Client: My target is a CENP-V/GFA domain-containing protein from leotiomyceta, possibly just one domain of it: MPTGSCLCGAIKVAYTGEPLHTAVCYCHDCRKMNNVQVFQIPKANFTVTQGEPKVYTKISDHGNEIHNHFCGACGTTLFRTGGSPLMKDNVGLRAGVLDDQSILDKPPAVEVYVDRRPQWIQPIENAVQLNSKYERV

The starting design is a 65-residue minibinder: SKAQLLIVIYYNLIAKGDEEAVRLQKEVQRSMQTGRVSRSLIRRLDRYFRRKGSRDGADSVRELQ

The predicted pose of the binder on its target:
Amino acid sequence: MPTGSCLCGAIKVAYTGEPLHTAVCYCHDCRKMNNVQVFQIPKANFTVTQGEPKVYTKISDHGNEIHNHFCGACGTTLFRTGGSPLMKDNVGLRAGVLDDQSILDKPPAVEVYVDRRPQWIQPIENAVQLNSKYERV
Amino acid sequence: SKAQLLIVIYYNLIAKGDEEAVRLQKEVQRSMQTGRVSRSLIRRLDRYFRRKGSRDGADSVRELQ
Repeated sequence: MPTGSCLCGAIKVAYTGEPLHTAVCYCHDCRKMNNVQVFQIPKANFTVTQGEPKVYTKISDHGNEIHNHFCGACGTTLFRTGGSPLMKDNVGLRAGVLDDQSILDKPPAVEVYVDRRPQWIQPIENAVQLNSKYERV
Repeated sequence: SKAQLLIVIYYNLIAKGDEEAVRLQKEVQRSMQTGRVSRSLIRRLDRYFRRKGSRDGADSVRELQ
């Protein structure tokens, strides 16, 4: 059972099974949150095992609530919920909070918003490349 | 690979975002978890993307077969 924690250890999370997929996202929100890699995990497989994250909620351009869960003590962003109806049953876990290095050594399966990838960053080999319209490039 | 094609389909459904896409998405997520894609789901995905005019969606379903 993979586990994760915020920087100060006050909040702990865990999930079961495999993520639906793993991604690197270059969208504006992910950039502002300083989060690169995301594990998409069914909500049924995800648990906050210790502590109580604080939540920052924003409204997307489509009127959907997006909830960013973070540690109020140390500021670590842990996971995202909400968004479009197609994302409602999933958690976007920020891979950087994972405790086990070996999980992080697996390359992500997809890069999204690659039209916003900084020019000095090379595409990840063998990862699906999707632009901001979710089309293969 | 089948896993990569399911990811492409997953995101193409998010891009469309209608009620039918929501229902298809739930089945695609189960296929991601089990590693199995039914022929019925493939046919419904193909019909959906063709009706919506999604070339990349339809191409990814065809590649999955």

How does it sit?

Consultant: The structures are predicted, and every verdict on binding comes from scoring their interfaces, not from measurement. The binder's first helix sets Ile7, Tyr10 and Tyr11 against the target's His21, while Tyr11, Ile14 and Ala15 meet the target's Tyr134. Its second helix runs past the target's Leu86, Asn90 and Leu20. From its fourth helix, Asp56 and Glu63 form salt bridges with the target's Arg136.

Client: What does K26G do? The binder's Lys26, in the second helix, only grazes the target's Asp89.

Consultant: The candidate scores level with the starting design, which remains the incumbent. Gly26 has no lasting contact with the target, and the lysine probably contributes little to begin with.

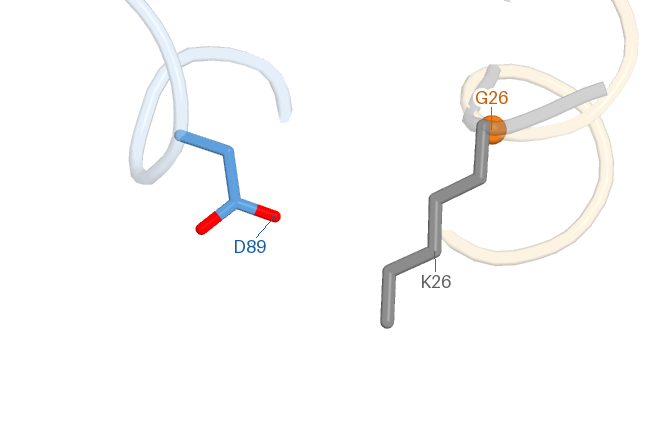
K26G near the target's Asp89, with the old side chain in gray, the new residue in orange and the target in blue. The close-ups each come from a single predicted structure, whose polar contacts are dashed; the discussion ignores those that don't recur across predictions.

Client: And I7E with V22Q? Ile7 rests against the target's His21 and Val110, and Val22 against its Leu86.

Consultant: The modelled interface deteriorates sharply, and the binder can no longer be placed with confidence. Burying a charge beside Val110 is a plausible cause, but the two changes cannot be separated.

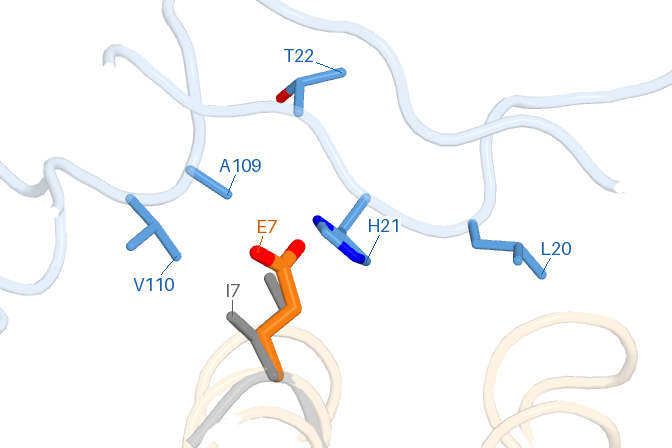
I7E beside the target's Leu20, His21, Ala109 and Val110.

Client: In the second helix, Gln25 lies against the target's Leu86. What about Q25F?

Consultant: It is predicted to bind better and becomes the incumbent. Phe25 touches both Leu86 and Met87 of the target, a nonpolar stretch of loop that probably suits a ring better than an amide. Elsewhere, the binder's Ser60 gains a hydrogen bond to the target's Arg136, while Tyr10 loses its bond to the target's Asn90.

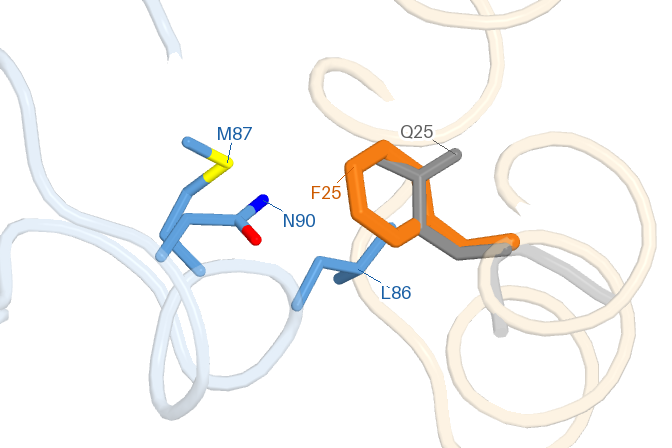
Q25F with the target's Leu86, Met87 and Asn90.

Client: E63R reverses the charge of a residue salt-bridged to the target's Arg136. What follows?

Consultant: The score hardly moves, so Glu63 stays. Arg63 puts a like charge near Arg136, which also loses its salt bridge with the binder's Asp56 and its hydrogen bond with Ser60. These polar links seem to count for little, perhaps because water competes for them.

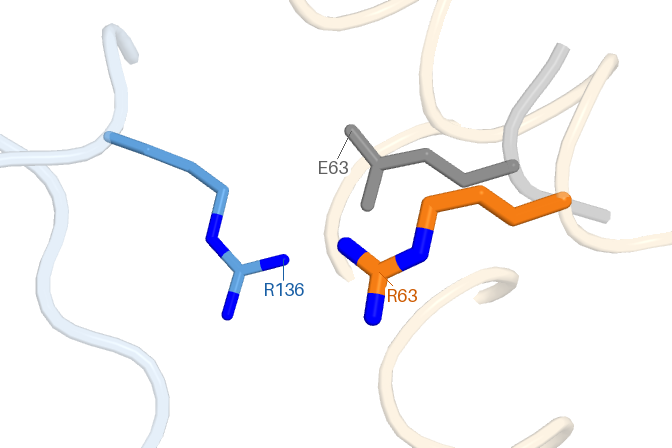
E63R next to the target's Arg136.

Client: How about I7L with A21L? Ile7 meets the target's His21 and Val110, and the binder's Ala21 just brushes the target's Leu86.

Consultant: The pair is computed to be neutral and is not kept. Leu7 adds the target's Ala109, Leu21 settles against Leu86, and the binder's Lys26 pairs with the target's Asp89, but Gln29 leaves the target's Leu20. Added contacts need not mean a higher score.

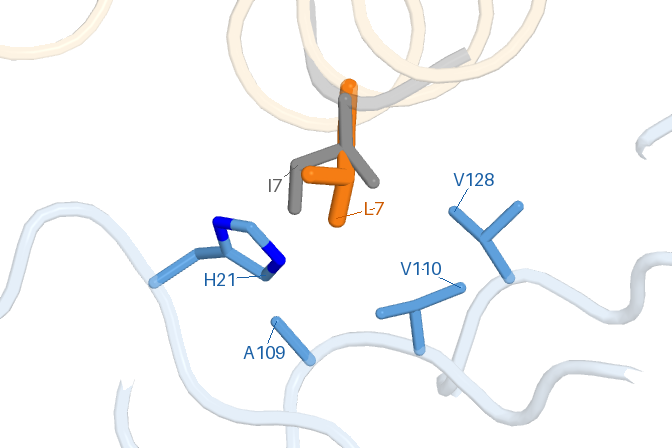
I7L among the target's His21, Ala109, Val110 and Val128.

Client: Ile14, in the first helix, reaches the target's Leu86, Met87 and Tyr134. What if I14V shortens it?

Consultant: Predicted binding is about the same, and the incumbent stands. Of those partners Val14 keeps only Tyr134, so reaching the other two from here appears dispensable.

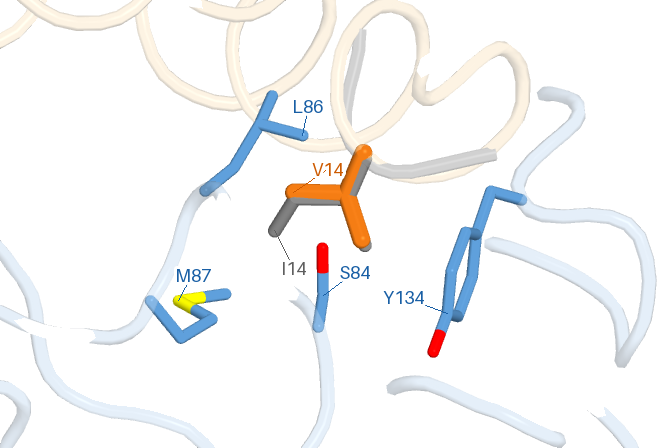
I14V with the target's Ser84, Leu86, Met87 and Tyr134.

Client: Take F25W with Q33V. Phe25 touches the target's Leu86 and Met87, and Gln33 its Leu20.

Consultant: That candidate is inferior by the score. Trp25 keeps Leu86 but trades Met87 for the target's Asn90, and Val33 scarcely reaches Leu20. The bulkier ring, the shorter side chain or both could be responsible.

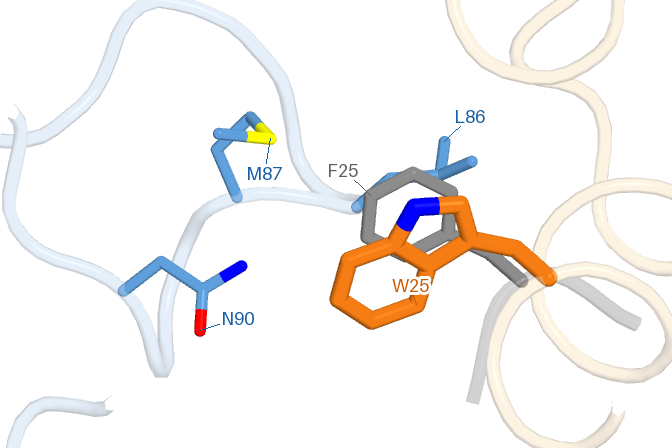
F25W near the target's Leu86, Met87 and Asn90.

Client: Suppose I7F puts a ring where Ile7 meets the target's His21 and Val110.

Consultant: It scores below the incumbent. Phe7 keeps both partners and adds the target's Ala109, just as leucine does without penalty, so the contacts alone don't explain it. The rigid ring may fit the space less well.

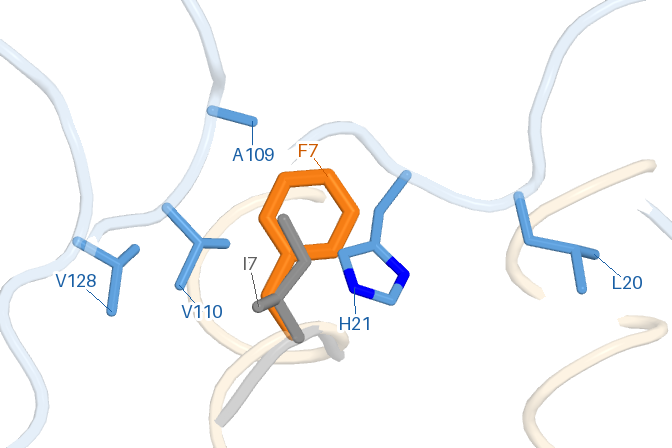
I7F beside the target's His21, Ala109, Val110 and Val128.

Client: What of V8W with S60W? In the incumbent, Val8 leans on the target's Arg136 and Ser60 hydrogen-bonds to it.

Consultant: Together they are computed to be strongly unfavorable. Trp8 touches the target's Val128 and Arg136, while Trp60 only skims Arg136. The binder's Asn12 and Asp56 lose hydrogen bonds to the target's backbone at Tyr134 and Arg136, respectively. The added bulk may push that loop away, though neither change is isolated.

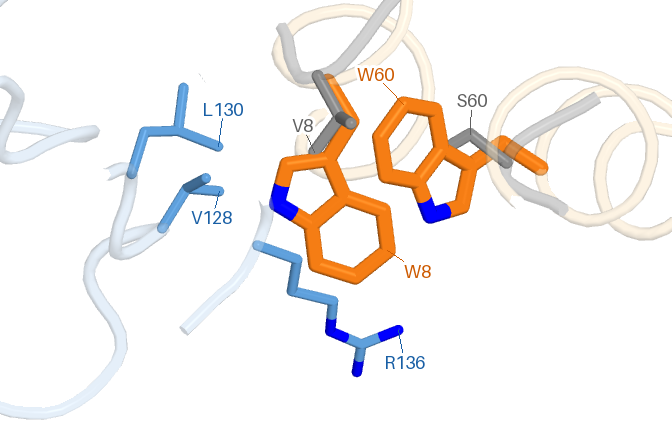
V8W and S60W with the target's Val128, Leu130 and Arg136.

Client: And I7R, at the isoleucine lying against the target's His21 and Val110?

Consultant: The binder is predicted to bind worse. Arg7 contacts the target's Ala109 and Val110 but gives up His21. A long, charged side chain is probably a poor match for this largely nonpolar spot.

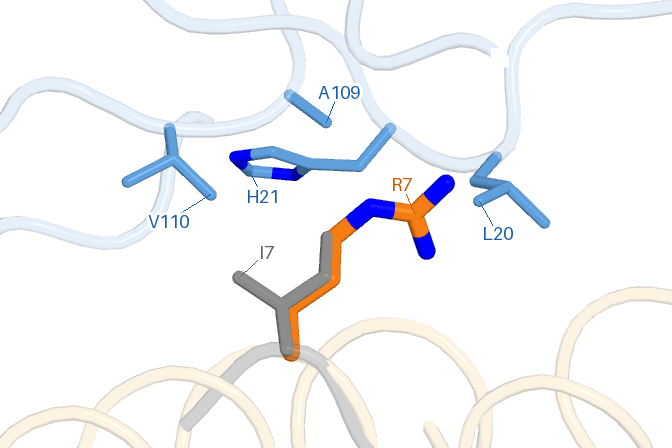
I7R near the target's Leu20, His21, Ala109 and Val110.

Client: The incumbent's Tyr10 sits against the target's His21 and Met87. How does Y10W fare?

Consultant: The modelled interface improves, and Trp10 joins Phe25 in the new incumbent. It holds both partners and extends to the target's Gln40, although Phe25 loses touch with Met87. The broader ring likely covers this surface more fully.

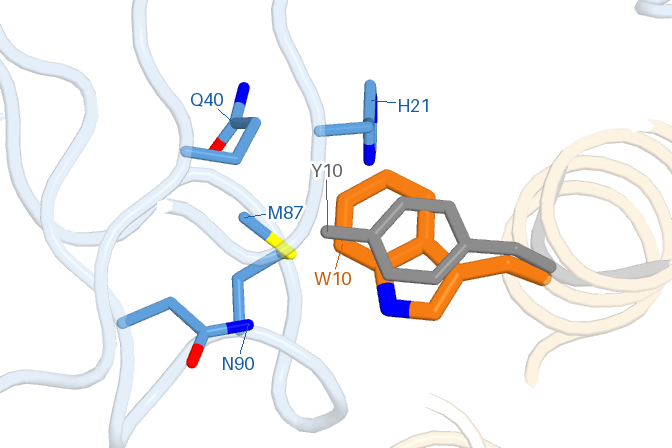
Y10W with the target's His21, Gln40, Met87 and Asn90.

Client: Consider K16L with V22E. Lys16 has no stable contact with the target, and Val22 touches the target's Leu86.

Consultant: This candidate scores above the incumbent, and both changes carry forward. Leu16 also stays off the target, while Glu22 keeps Leu86 and forms a salt bridge with the target's Lys88. That pairing is a tempting explanation, but an indirect effect of Leu16 cannot be excluded.

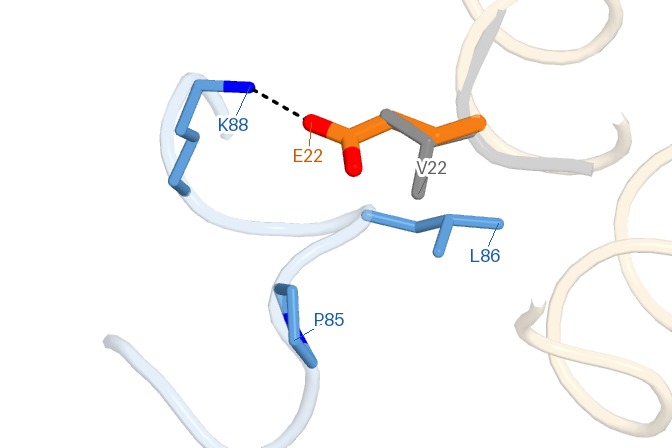
V22E beside the target's Pro85, Leu86 and Lys88.

Client: What about Y11V with I14N? Tyr11 hydrogen-bonds to the target's His21 and nestles among that residue, Val112, Leu130 and Tyr134. Ile14 touches the target's Leu86, Met87 and Tyr134.

Consultant: By the score, it is far inferior. Val11 retains only Tyr134, and Asn14 exchanges its nonpolar contacts for a hydrogen bond to the target's Ser84. The binder's Glu22 also loses its salt bridge. Stripping away so much central packing is the likely cost.

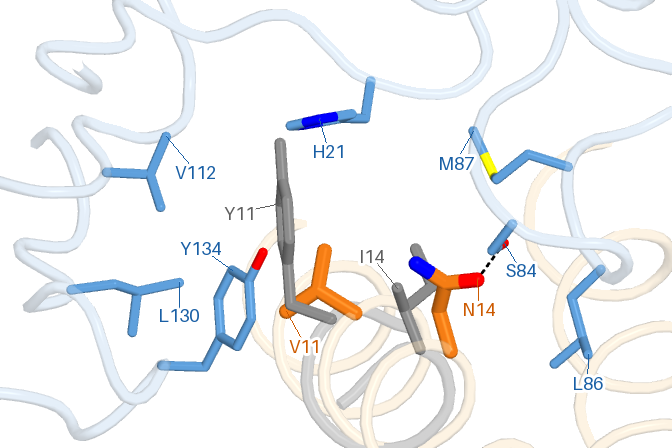
Y11V and I14N among the target's His21, Ser84, Leu86, Met87, Val112, Leu130 and Tyr134.

Client: Val8 rests on the target's Arg136. What does V8Y do alone?

Consultant: The change is computed to be unfavorable. Tyr8 adds the target's Val128 and Leu130, but the binder's Asn12 loses its hydrogen bond to the target's Tyr134 backbone, and Asp56 parts from the target's Glu135. The Trp8 candidate loses that same bond, suggesting that a large ring here disturbs the neighboring fit.

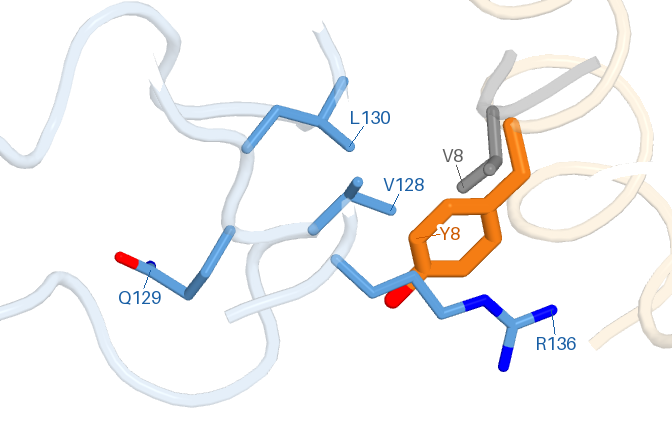
V8Y with the target's Val128, Gln129, Leu130 and Arg136.

Client: Glu22 touches the target's Leu86 and pairs with its Lys88. What happens with E22M?

Consultant: The two designs score about alike, so Glu22 remains. Met22 lacks the salt bridge but lies along the target's Pro85 and Leu86. Either nonpolar contact makes up for the charge pair, or the pair matters little.

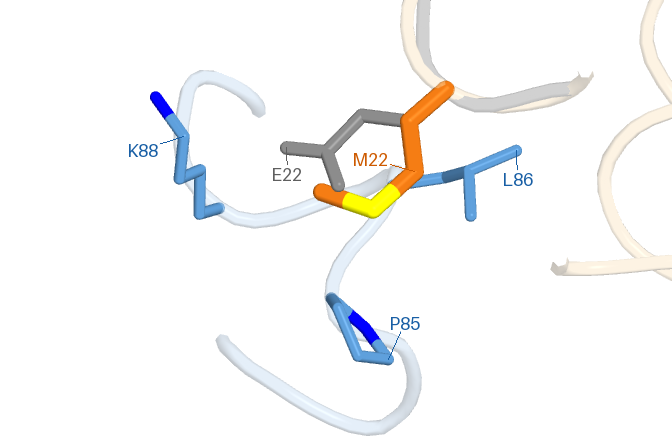
E22M near the target's Pro85, Leu86 and Lys88.

Client: And L13Y? Leu13, in the first helix, makes only glancing contact with the target's Leu86.

Consultant: It is predicted to bind much worse. Tyr13 is just as marginal against Leu86, and the binder's Lys26 even gains a salt bridge to the target's Asp89. The contacts don't account for the drop; possibly the leucine supports the binder's own fold.

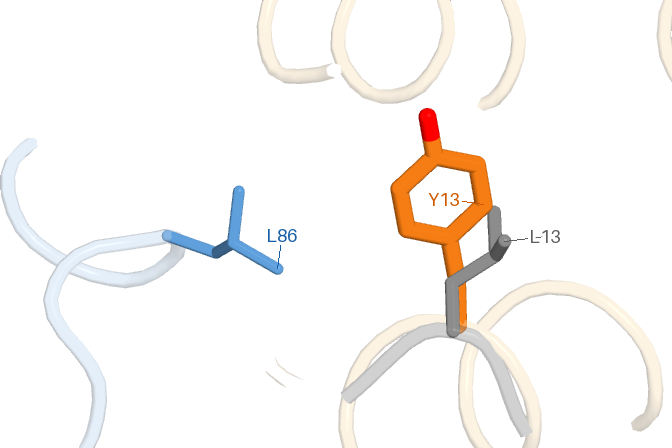
L13Y next to the target's Leu86.

Client: Y11Q replaces the ring that hydrogen-bonds to the target's His21 and also meets its Val112, Leu130 and Tyr134. What is the result?

Consultant: The modelled interface deteriorates severely. Gln11 touches only Tyr134, and the binder's Ile14 loses its own contact with that residue. Glutamine can form hydrogen bonds, but apparently cannot replace a ring spanning this hydrophobic patch.

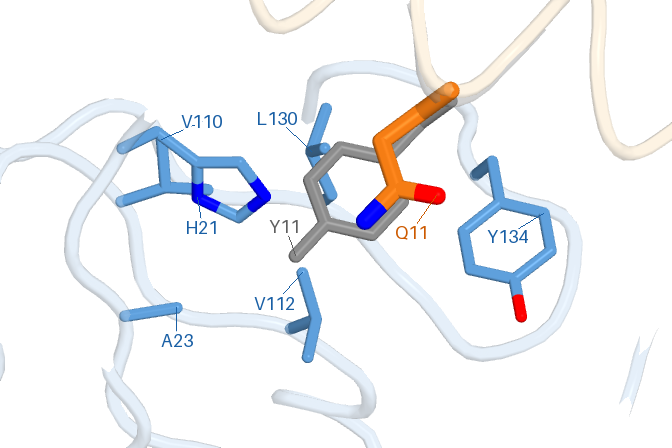
Y11Q among the target's His21, Val112, Leu130 and Tyr134.

Client: Trp10 covers the target's His21, Gln40 and Met87. How does W10Q compare?

Consultant: It scores below the incumbent, so Trp10 stays. Gln10 keeps just a faint touch on His21, and the binder's Asn12 loses its bond to the target's backbone. Phe25 regains Met87, seemingly too little to offset the missing aromatic surface.

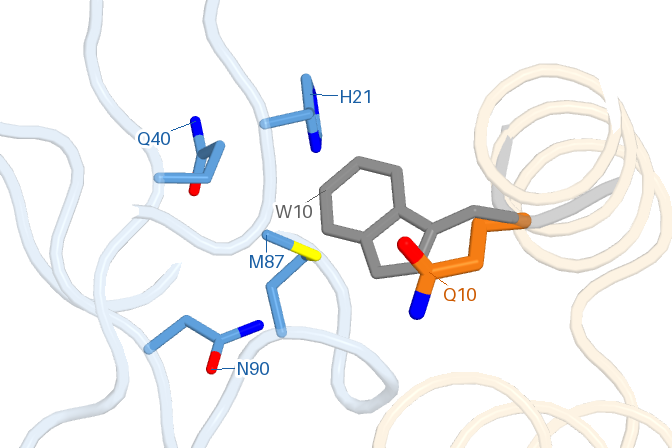
W10Q with the target's His21, Gln40, Met87 and Asn90.

Client: Which design is best overall?

Consultant: The one carrying Y10W, K16L, V22E and Q25F. It scores far above the start, with a confidently predicted interface. Its sequence is: SKAQLLIVIWYNLIALGDEEAERLFKEVQRSMQTGRVSRSLIRRLDRYFRRKGSRDGADSVRELQ

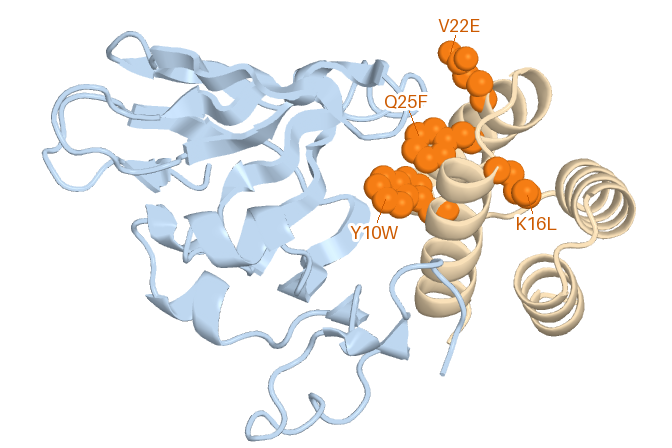
The whole final complex, with the target in pale blue, the binder in pale orange and side chains that differ from the start as orange spheres.

Client: So what does this target want from a binder?

Consultant: The predictions favor an aromatic center on the binder's first helix: Tyr11 spanning the target's His21, Val112, Leu130 and Tyr134, and Trp10 covering its His21, Gln40 and Met87. Around these they favor aliphatic binder residues: isoleucine or leucine at 7, valine at 8, leucine at 13, and isoleucine or valine at 14.

On the second helix, they favor Phe25 against the target's Leu86, with either glutamate or methionine at 22, both seen alongside the binder's Leu16. Salt bridges to the target's Arg136 look dispensable.

They argue against glutamine at binder positions 10 or 11, a charge or a ring at 7, large rings at 8, and tyrosine at 13. Extra bulk seems to pay only where the surface has room for it.